The target is a UrcA family protein, with this sequence: MKLKGALLTIALGATITSAATAQDDGSEVILPLEAQTCSLPAAPARIPDEATYDDLKKAKGNIGTFQAELTSYRECLDSSAESGDLTDGNEIALGQAHNYSVEMEERVAEQFNEAVRSYKERKAAEG

The starting binder is a nanobody, numbered sequentially along its chain: EVQLVESGGGLVQPGGSLRLSCTTSTSISSFIDIGWYRQAPGKQRELVASIFAGVFTDYADSMKGRFTISRDNARNTVFLEMNNLTTEDTAVYYCNAFRIPILRRGGDYWGQGTQVTVSS

Every structure and outcome here reflects a computational prediction of the interface, not a laboratory measurement.

The first step, F56→T/F98→W, is predicted to be strongly advantageous. In the binder's CDR2, F56 packs against target Y53. Threonine keeps that contact and adds packing and a hydrogen bond with target Y119. In CDR3, the larger tryptophan still lies against target K60 and now reaches F112. Either mutation could account for the gain, and the pair becomes the reference.

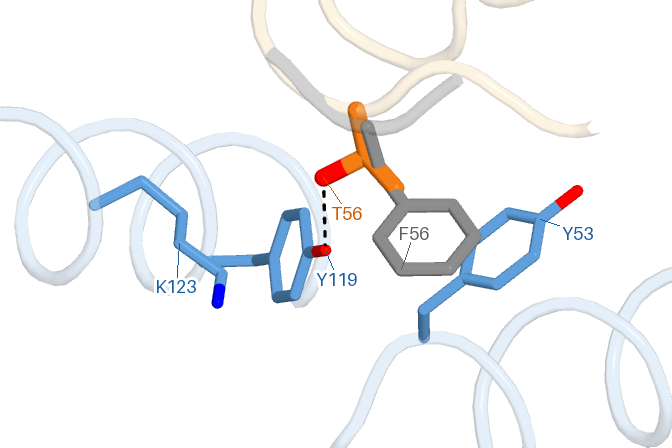
F56→T near target Y53, Y119 and K123, with the old side chain gray, the new one orange and target residues blue. Throughout, dashed lines are the polar contacts of just the one model drawn; the discussion ignores those that don't recur across predictions.

Next comes I32→H/L103→G, which is predicted to be helpful. In CDR1, histidine preserves isoleucine's packing on target F112 and V116, while its polar ring adds a hydrogen bond to N113. In CDR3, glycine gives up leucine's contact with target V102. The new bond is a plausible source of the gain, though it is not tested alone. Both mutations join the reference.

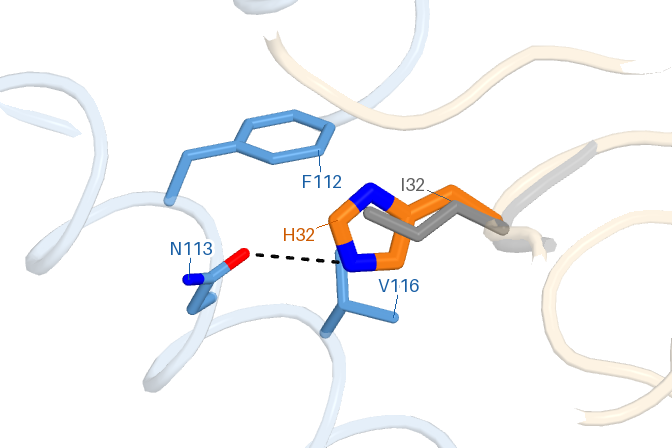
I32→H beside target F112, N113 and V116.

For H32→K/V55→M, the predicted effect is negative. Lysine retains target V116 but loses F112 and the bond to N113, suggesting that a flexible, charged chain suits this spot less well than a ring. In CDR2, methionine trades target Y119 for K120 while keeping K123. Some contacts appear elsewhere, but binder P101 loses its backbone hydrogen bond to target Q67. The reference stands.

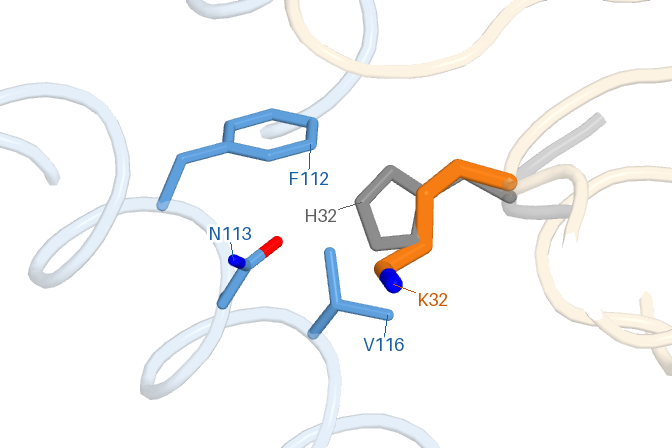
H32→K with target F112, N113 and V116.

A53→L/W98→F is predicted to be harmful. Leucine in CDR2 extends alanine's contact with target Y119 to L56 and V116, but the binder's F52 and V55 both lose Y119, so the extra bulk may displace its neighbors. Phenylalanine at binder position 98 gives up target F112 again. Neither mutation is kept.

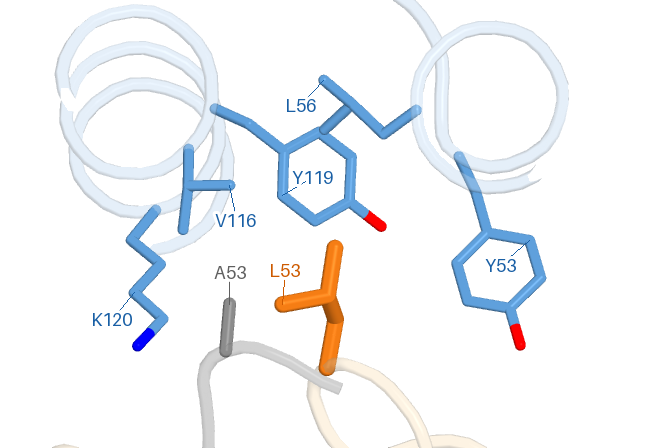
A53→L among target Y53, L56, V116, Y119 and K120.

The step S50→G/D58→L/I100→L is predicted to be damaging. Binder S50 only grazes target Y53, so glycine removes little contact. Leucine at CDR2 position 58 still packs on that tyrosine but cannot replace aspartate's hydrogen bond to it or the salt bridge with target K57, a likely cost. In CDR3, L100 keeps isoleucine's partners, target I63, A109 and F112, although neighboring P101 stops packing on Q67.

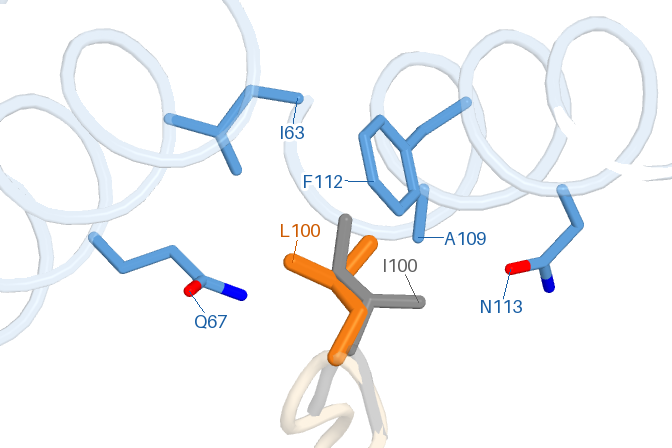
I100→L with target I63, Q67, A109, F112 and N113.

With F52→Y/V55→L/R99→K, the predicted effect is strongly negative. In the reference, binder F52 lies against target Y53, L56, F112, V116 and Y119. Tyrosine retains only Y53 and L56, perhaps because its hydroxyl fits poorly in these largely nonpolar surroundings. Binder L55, like methionine before it, exchanges target Y119 for K120. In CDR3, K99 loses only a faint contact with target N113.

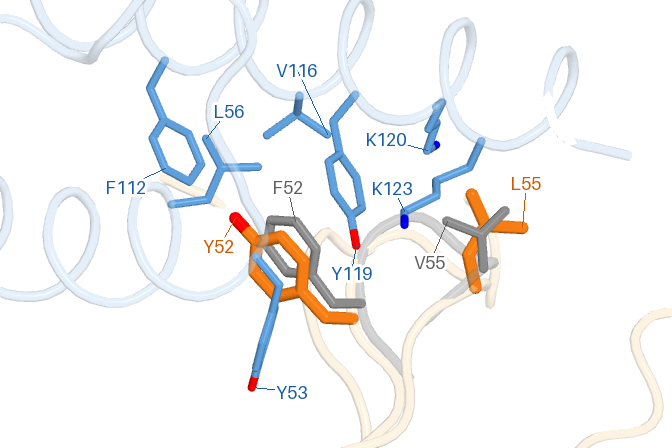
F52→Y/V55→L with target Y53, L56, F112, V116, Y119, K120 and K123.

S50→R/D58→E/I100→P is predicted to be severely damaging. The binder cannot be placed with confidence, so there are no new contacts to read. Arginine adds bulk near target Y53, glutamate lengthens the acid that reached K57, and proline constrains the CDR3 backbone where isoleucine met I63, A109 and F112. Any of these could be responsible.

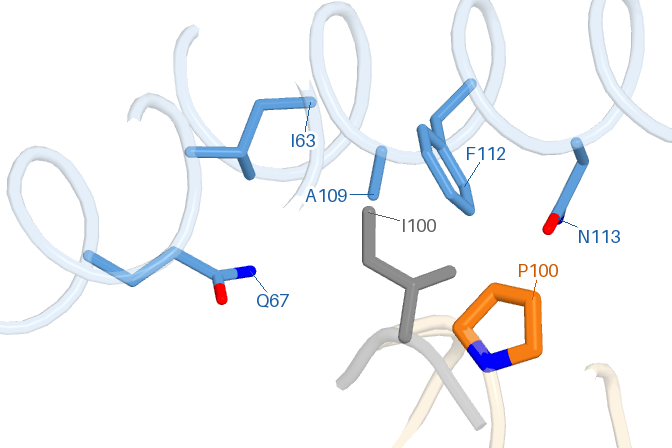
I100→P laid onto the reference pose, near target I63, A109 and F112.

The combination A53→G/T56→S/I102→V is predicted to be very harmful. Each mutation trims away a single carbon. Binder G53 no longer packs on target Y119, and in CDR3 valine only brushes target E106 and A109, where isoleucine rested on A109. Binder S56 keeps threonine's packing partners and hydrogen bond. The result suggests that close nonpolar fit matters even when that bond survives.

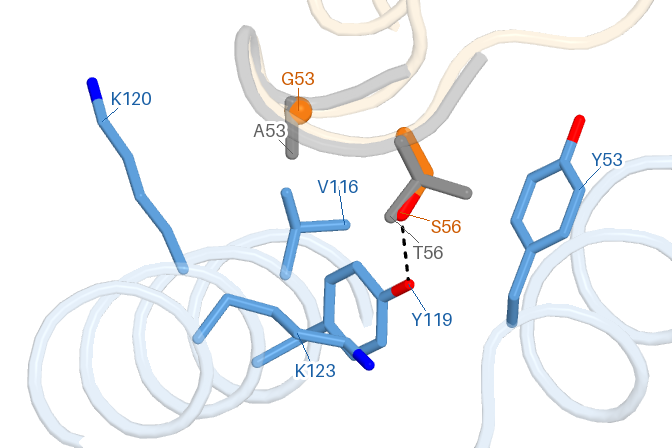
A53→G/T56→S near target Y53, V116, Y119 and K120.

A53→E/T56→V is also predicted to be very harmful. Glutamate packs on target V116 and K120 and forms a salt bridge with the lysine, but leaves Y119. Valine resembles threonine in shape and keeps its packing, yet has no hydroxyl to bond with Y119. Binder V55 loses that tyrosine too, and H32 loses target V116. The new salt bridge apparently cannot offset these losses.

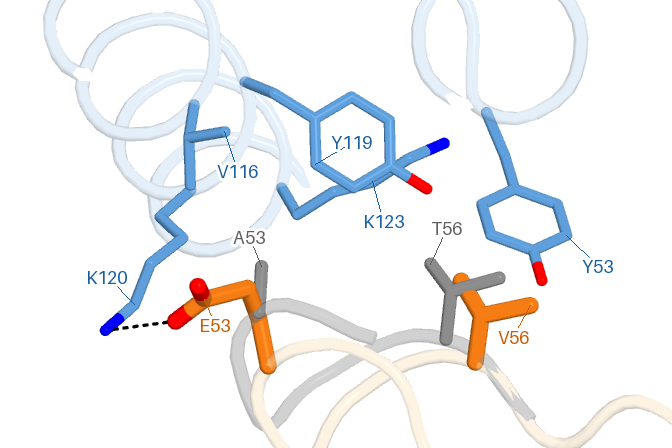
A53→E/T56→V near target Y53, V116, Y119 and K120.

For A53→G/I100→L, the predicted effect is negative. Glycine again loses target Y119, while leucine again keeps I63, A109 and F112. The contacts point to the missing alanine methyl group, although a subtler cost from leucine's different branching cannot be excluded.

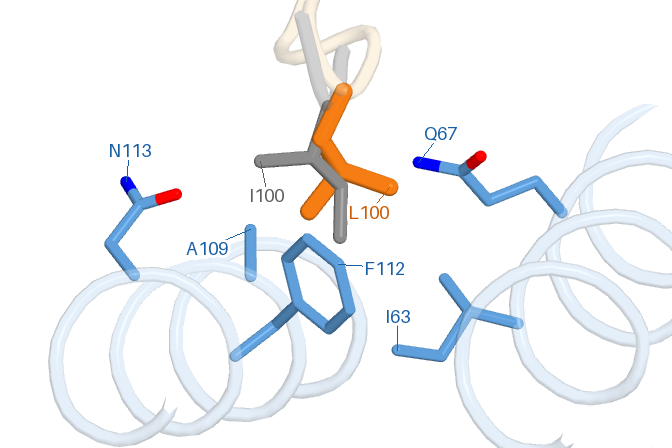
I100→L beside target I63, A109 and F112.

T56→M/I100→F is predicted to be severely damaging, and no reliable binding arrangement emerges. Methionine lacks the hydroxyl that bonded to target Y119, and phenylalanine may be too bulky for the space between I63, A109 and F112. The two possibilities cannot be separated.

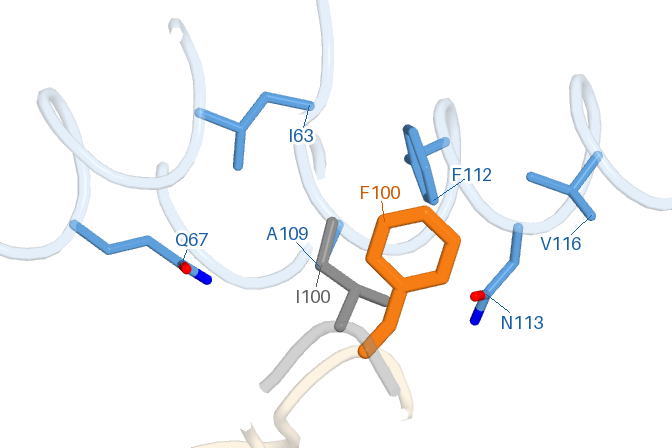
I100→F laid onto the reference pose, among target I63, A109, F112 and V116.

The CDR3 pair R99→Y/I100→D is predicted to be very harmful. Tyrosine finds no lasting partner, whereas arginine brushed target N113. Aspartate contacts N113 but abandons I63, A109 and F112, as might be expected of a charged group facing a hydrophobic patch. Binder V55 and P101 also lose their packing on target Y119 and Q67, respectively.

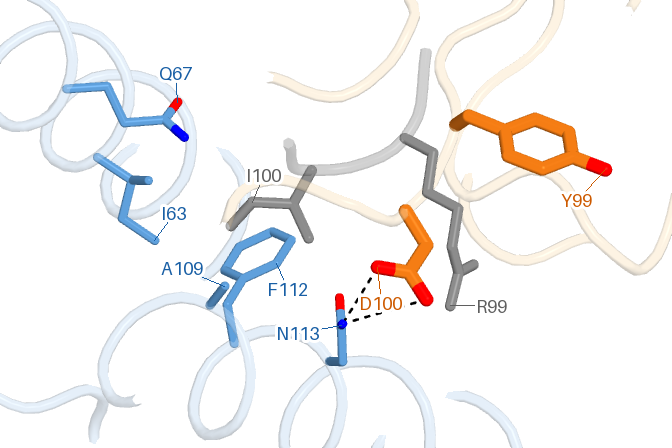
R99→Y/I100→D with target I63, Q67, A109, F112 and N113.

With A53→K/T56→Y/P101→Y, the predicted effect is strongly negative, and the binder's position becomes uncertain. All three mutations enlarge a side chain, two beside target Y119 and one beside Q67. Crowding is a reasonable guess, but there are no dependable contacts to confirm it.

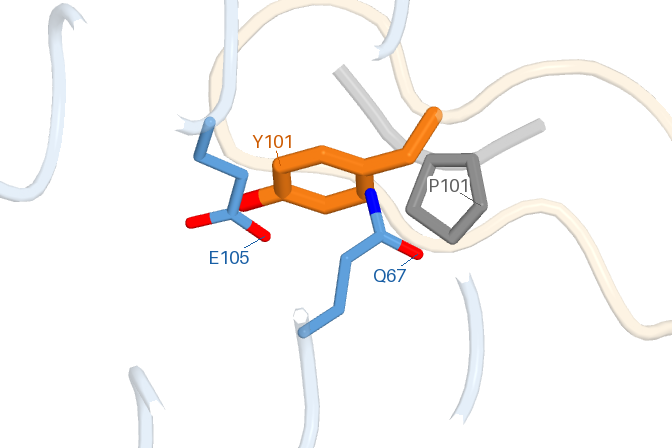
P101→Y laid onto the reference pose, near target Q67 and E105.

D33→Y/F52→Y/A53→D is predicted to be severely damaging, again without a trustworthy placement. Replacing D33 in CDR1 removes the charge that paired with target K60. The other mutations put a hydroxyl and a charge where binder F52 and A53 made nonpolar contacts around target Y119. Each is a plausible liability.

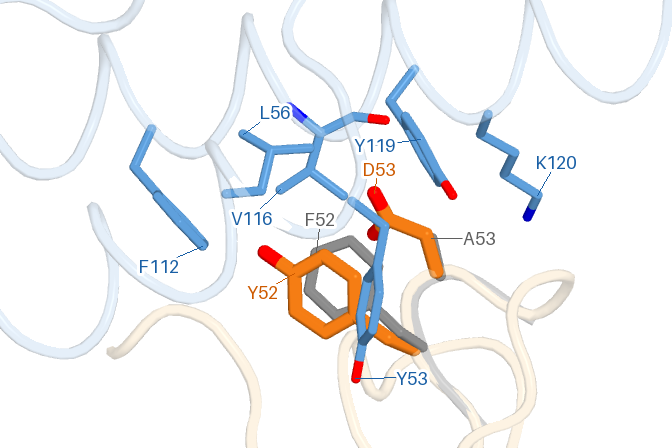
F52→Y/A53→D laid onto the reference pose, with target Y53, L56, F112, V116 and Y119.

The step P101→R/R105→P/G106→T, all in CDR3, is predicted to be advantageous. Arginine loses proline's packing on target Q67 but keeps the backbone hydrogen bond. Binder P105 packs on target T71, where the old arginine had no steady partner, while binder T106, like the glycine it replaces, makes no lasting contact. Binder I102 shifts from target A109 to E105 and E106, and G103 gains a backbone bond to E105. The loop appears to settle differently, though no single mutation can be credited. This design becomes the reference.

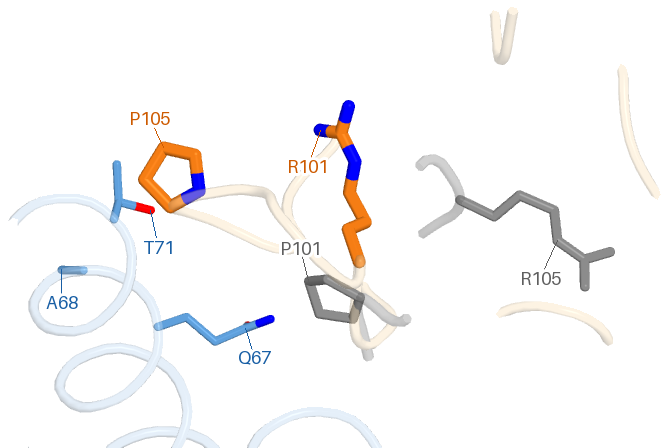
P101→R/R105→P beside target Q67, A68 and T71.

D58→N/I100→D/G107→S is predicted to be very harmful, leaving the binder without a well-defined position. Asparagine cannot form the salt bridge to target K57, and aspartate again replaces the isoleucine on the hydrophobic patch. Binder G107 only skimmed target Q67, and the effect of serine there is unclear.

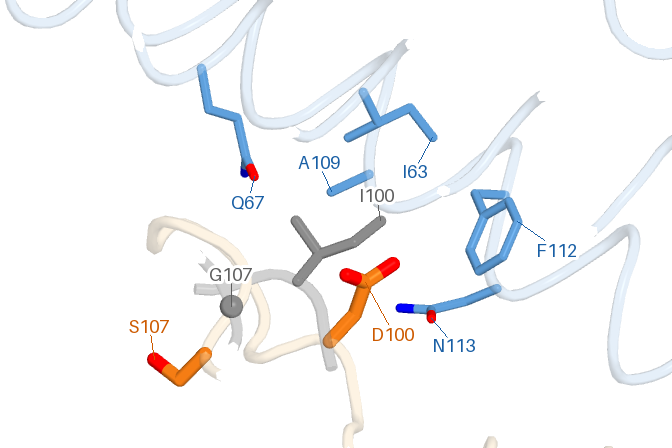
I100→D/G107→S with target I63, Q67, A109, F112 and N113.

H32→I/G103→L is predicted to be tolerated, with essentially no change. This undoes the second step in the newer CDR3 setting. Isoleucine keeps target F112 and V116 but loses N113. Leucine retains the backbone bond to target E105 and adds packing on R74 and V102. These effects may cancel, a reminder that the value of a mutation can depend on its surroundings. The reference is unchanged.

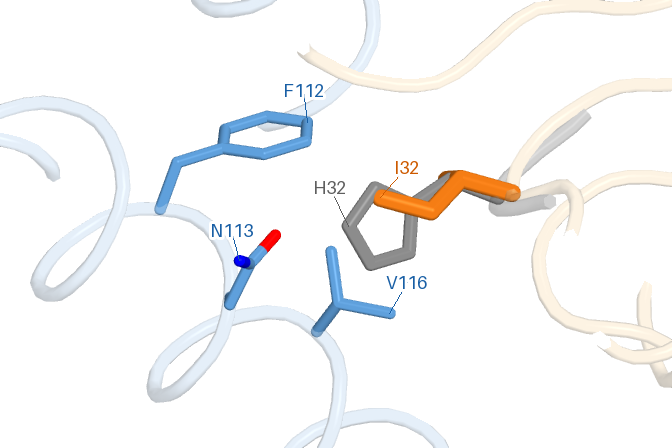
H32→I beside target F112, N113 and V116.

For D58→P/R104→Q, the predicted effect is strongly negative. Proline loses aspartate's contacts with target Y53 and K57, and nearby binder T56 loses its packing on Y53 and its bond to Y119. New contacts from binder T57 to target Y53 and from binder T106 to Q67 do not compensate. CDR3 position 104 touches the target only lightly with either residue, so disruption of CDR2 is the likelier cause.

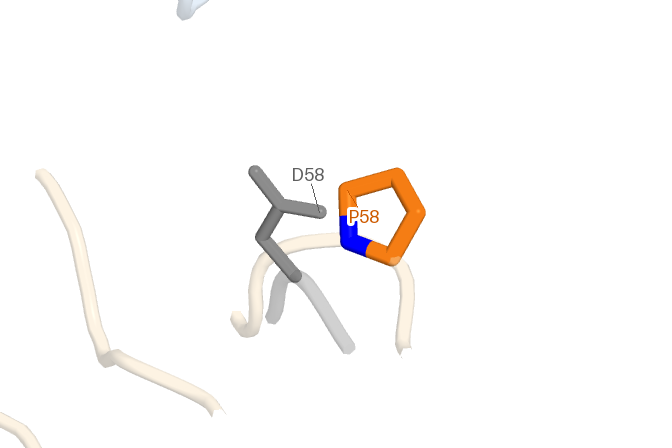
D58→P, with the old binder laid onto the new pose and no target residue close enough to draw.

The best design overall carries I32→H/F56→T/F98→W/P101→R/L103→G/R105→P/G106→T. It is predicted to be far better than the start, with a confidently modelled interface.

Its sequence is: EVQLVESGGGLVQPGGSLRLSCTTSTSISSFHDIGWYRQAPGKQRELVASIFAGVTTDYADSMKGRFTISRDNARNTVFLEMNNLTTEDTAVYYCNAWRIRIGRPTGDYWGQGTQVTVSS

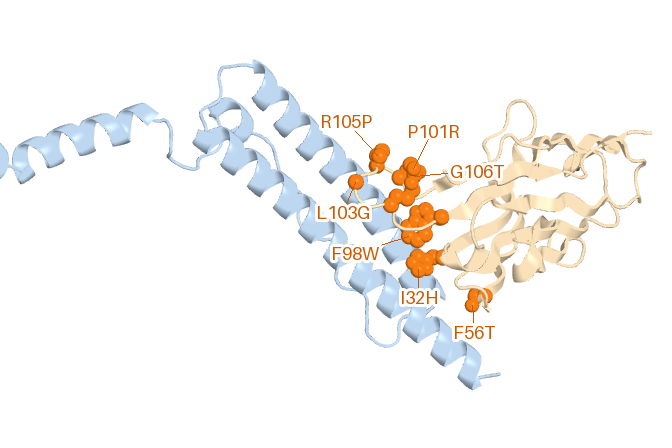
The final complex, with the target pale blue, the binder pale orange and side chains that differ from the start as orange spheres.

Against this helical site, the predictions favor a closely fitted CDR2 around target Y53 and Y119. That means phenylalanine at binder position 52, small nonpolar alanine and valine at 53 and 55, and a small hydroxyl-bearing residue such as threonine at 56. They also favor aspartates at binder positions 33 and 58, facing target K60 and K57.

Around target F112, they favor tryptophan at binder position 98, isoleucine at 100, and histidine at 32, although isoleucine serves there when paired with L103. The rest of CDR3 is favored when its backbone bonds to target Q67 and E105, with binder I102 packing alongside and P105 resting on target T71.

The predictions argue against charge, proline or an aromatic ring at binder position 100, tyrosine at 52, enlarging or removing the side chain at 53, and replacing D58. Because every step combines mutations, these preferences are inferences from recurring patterns, not isolated effects.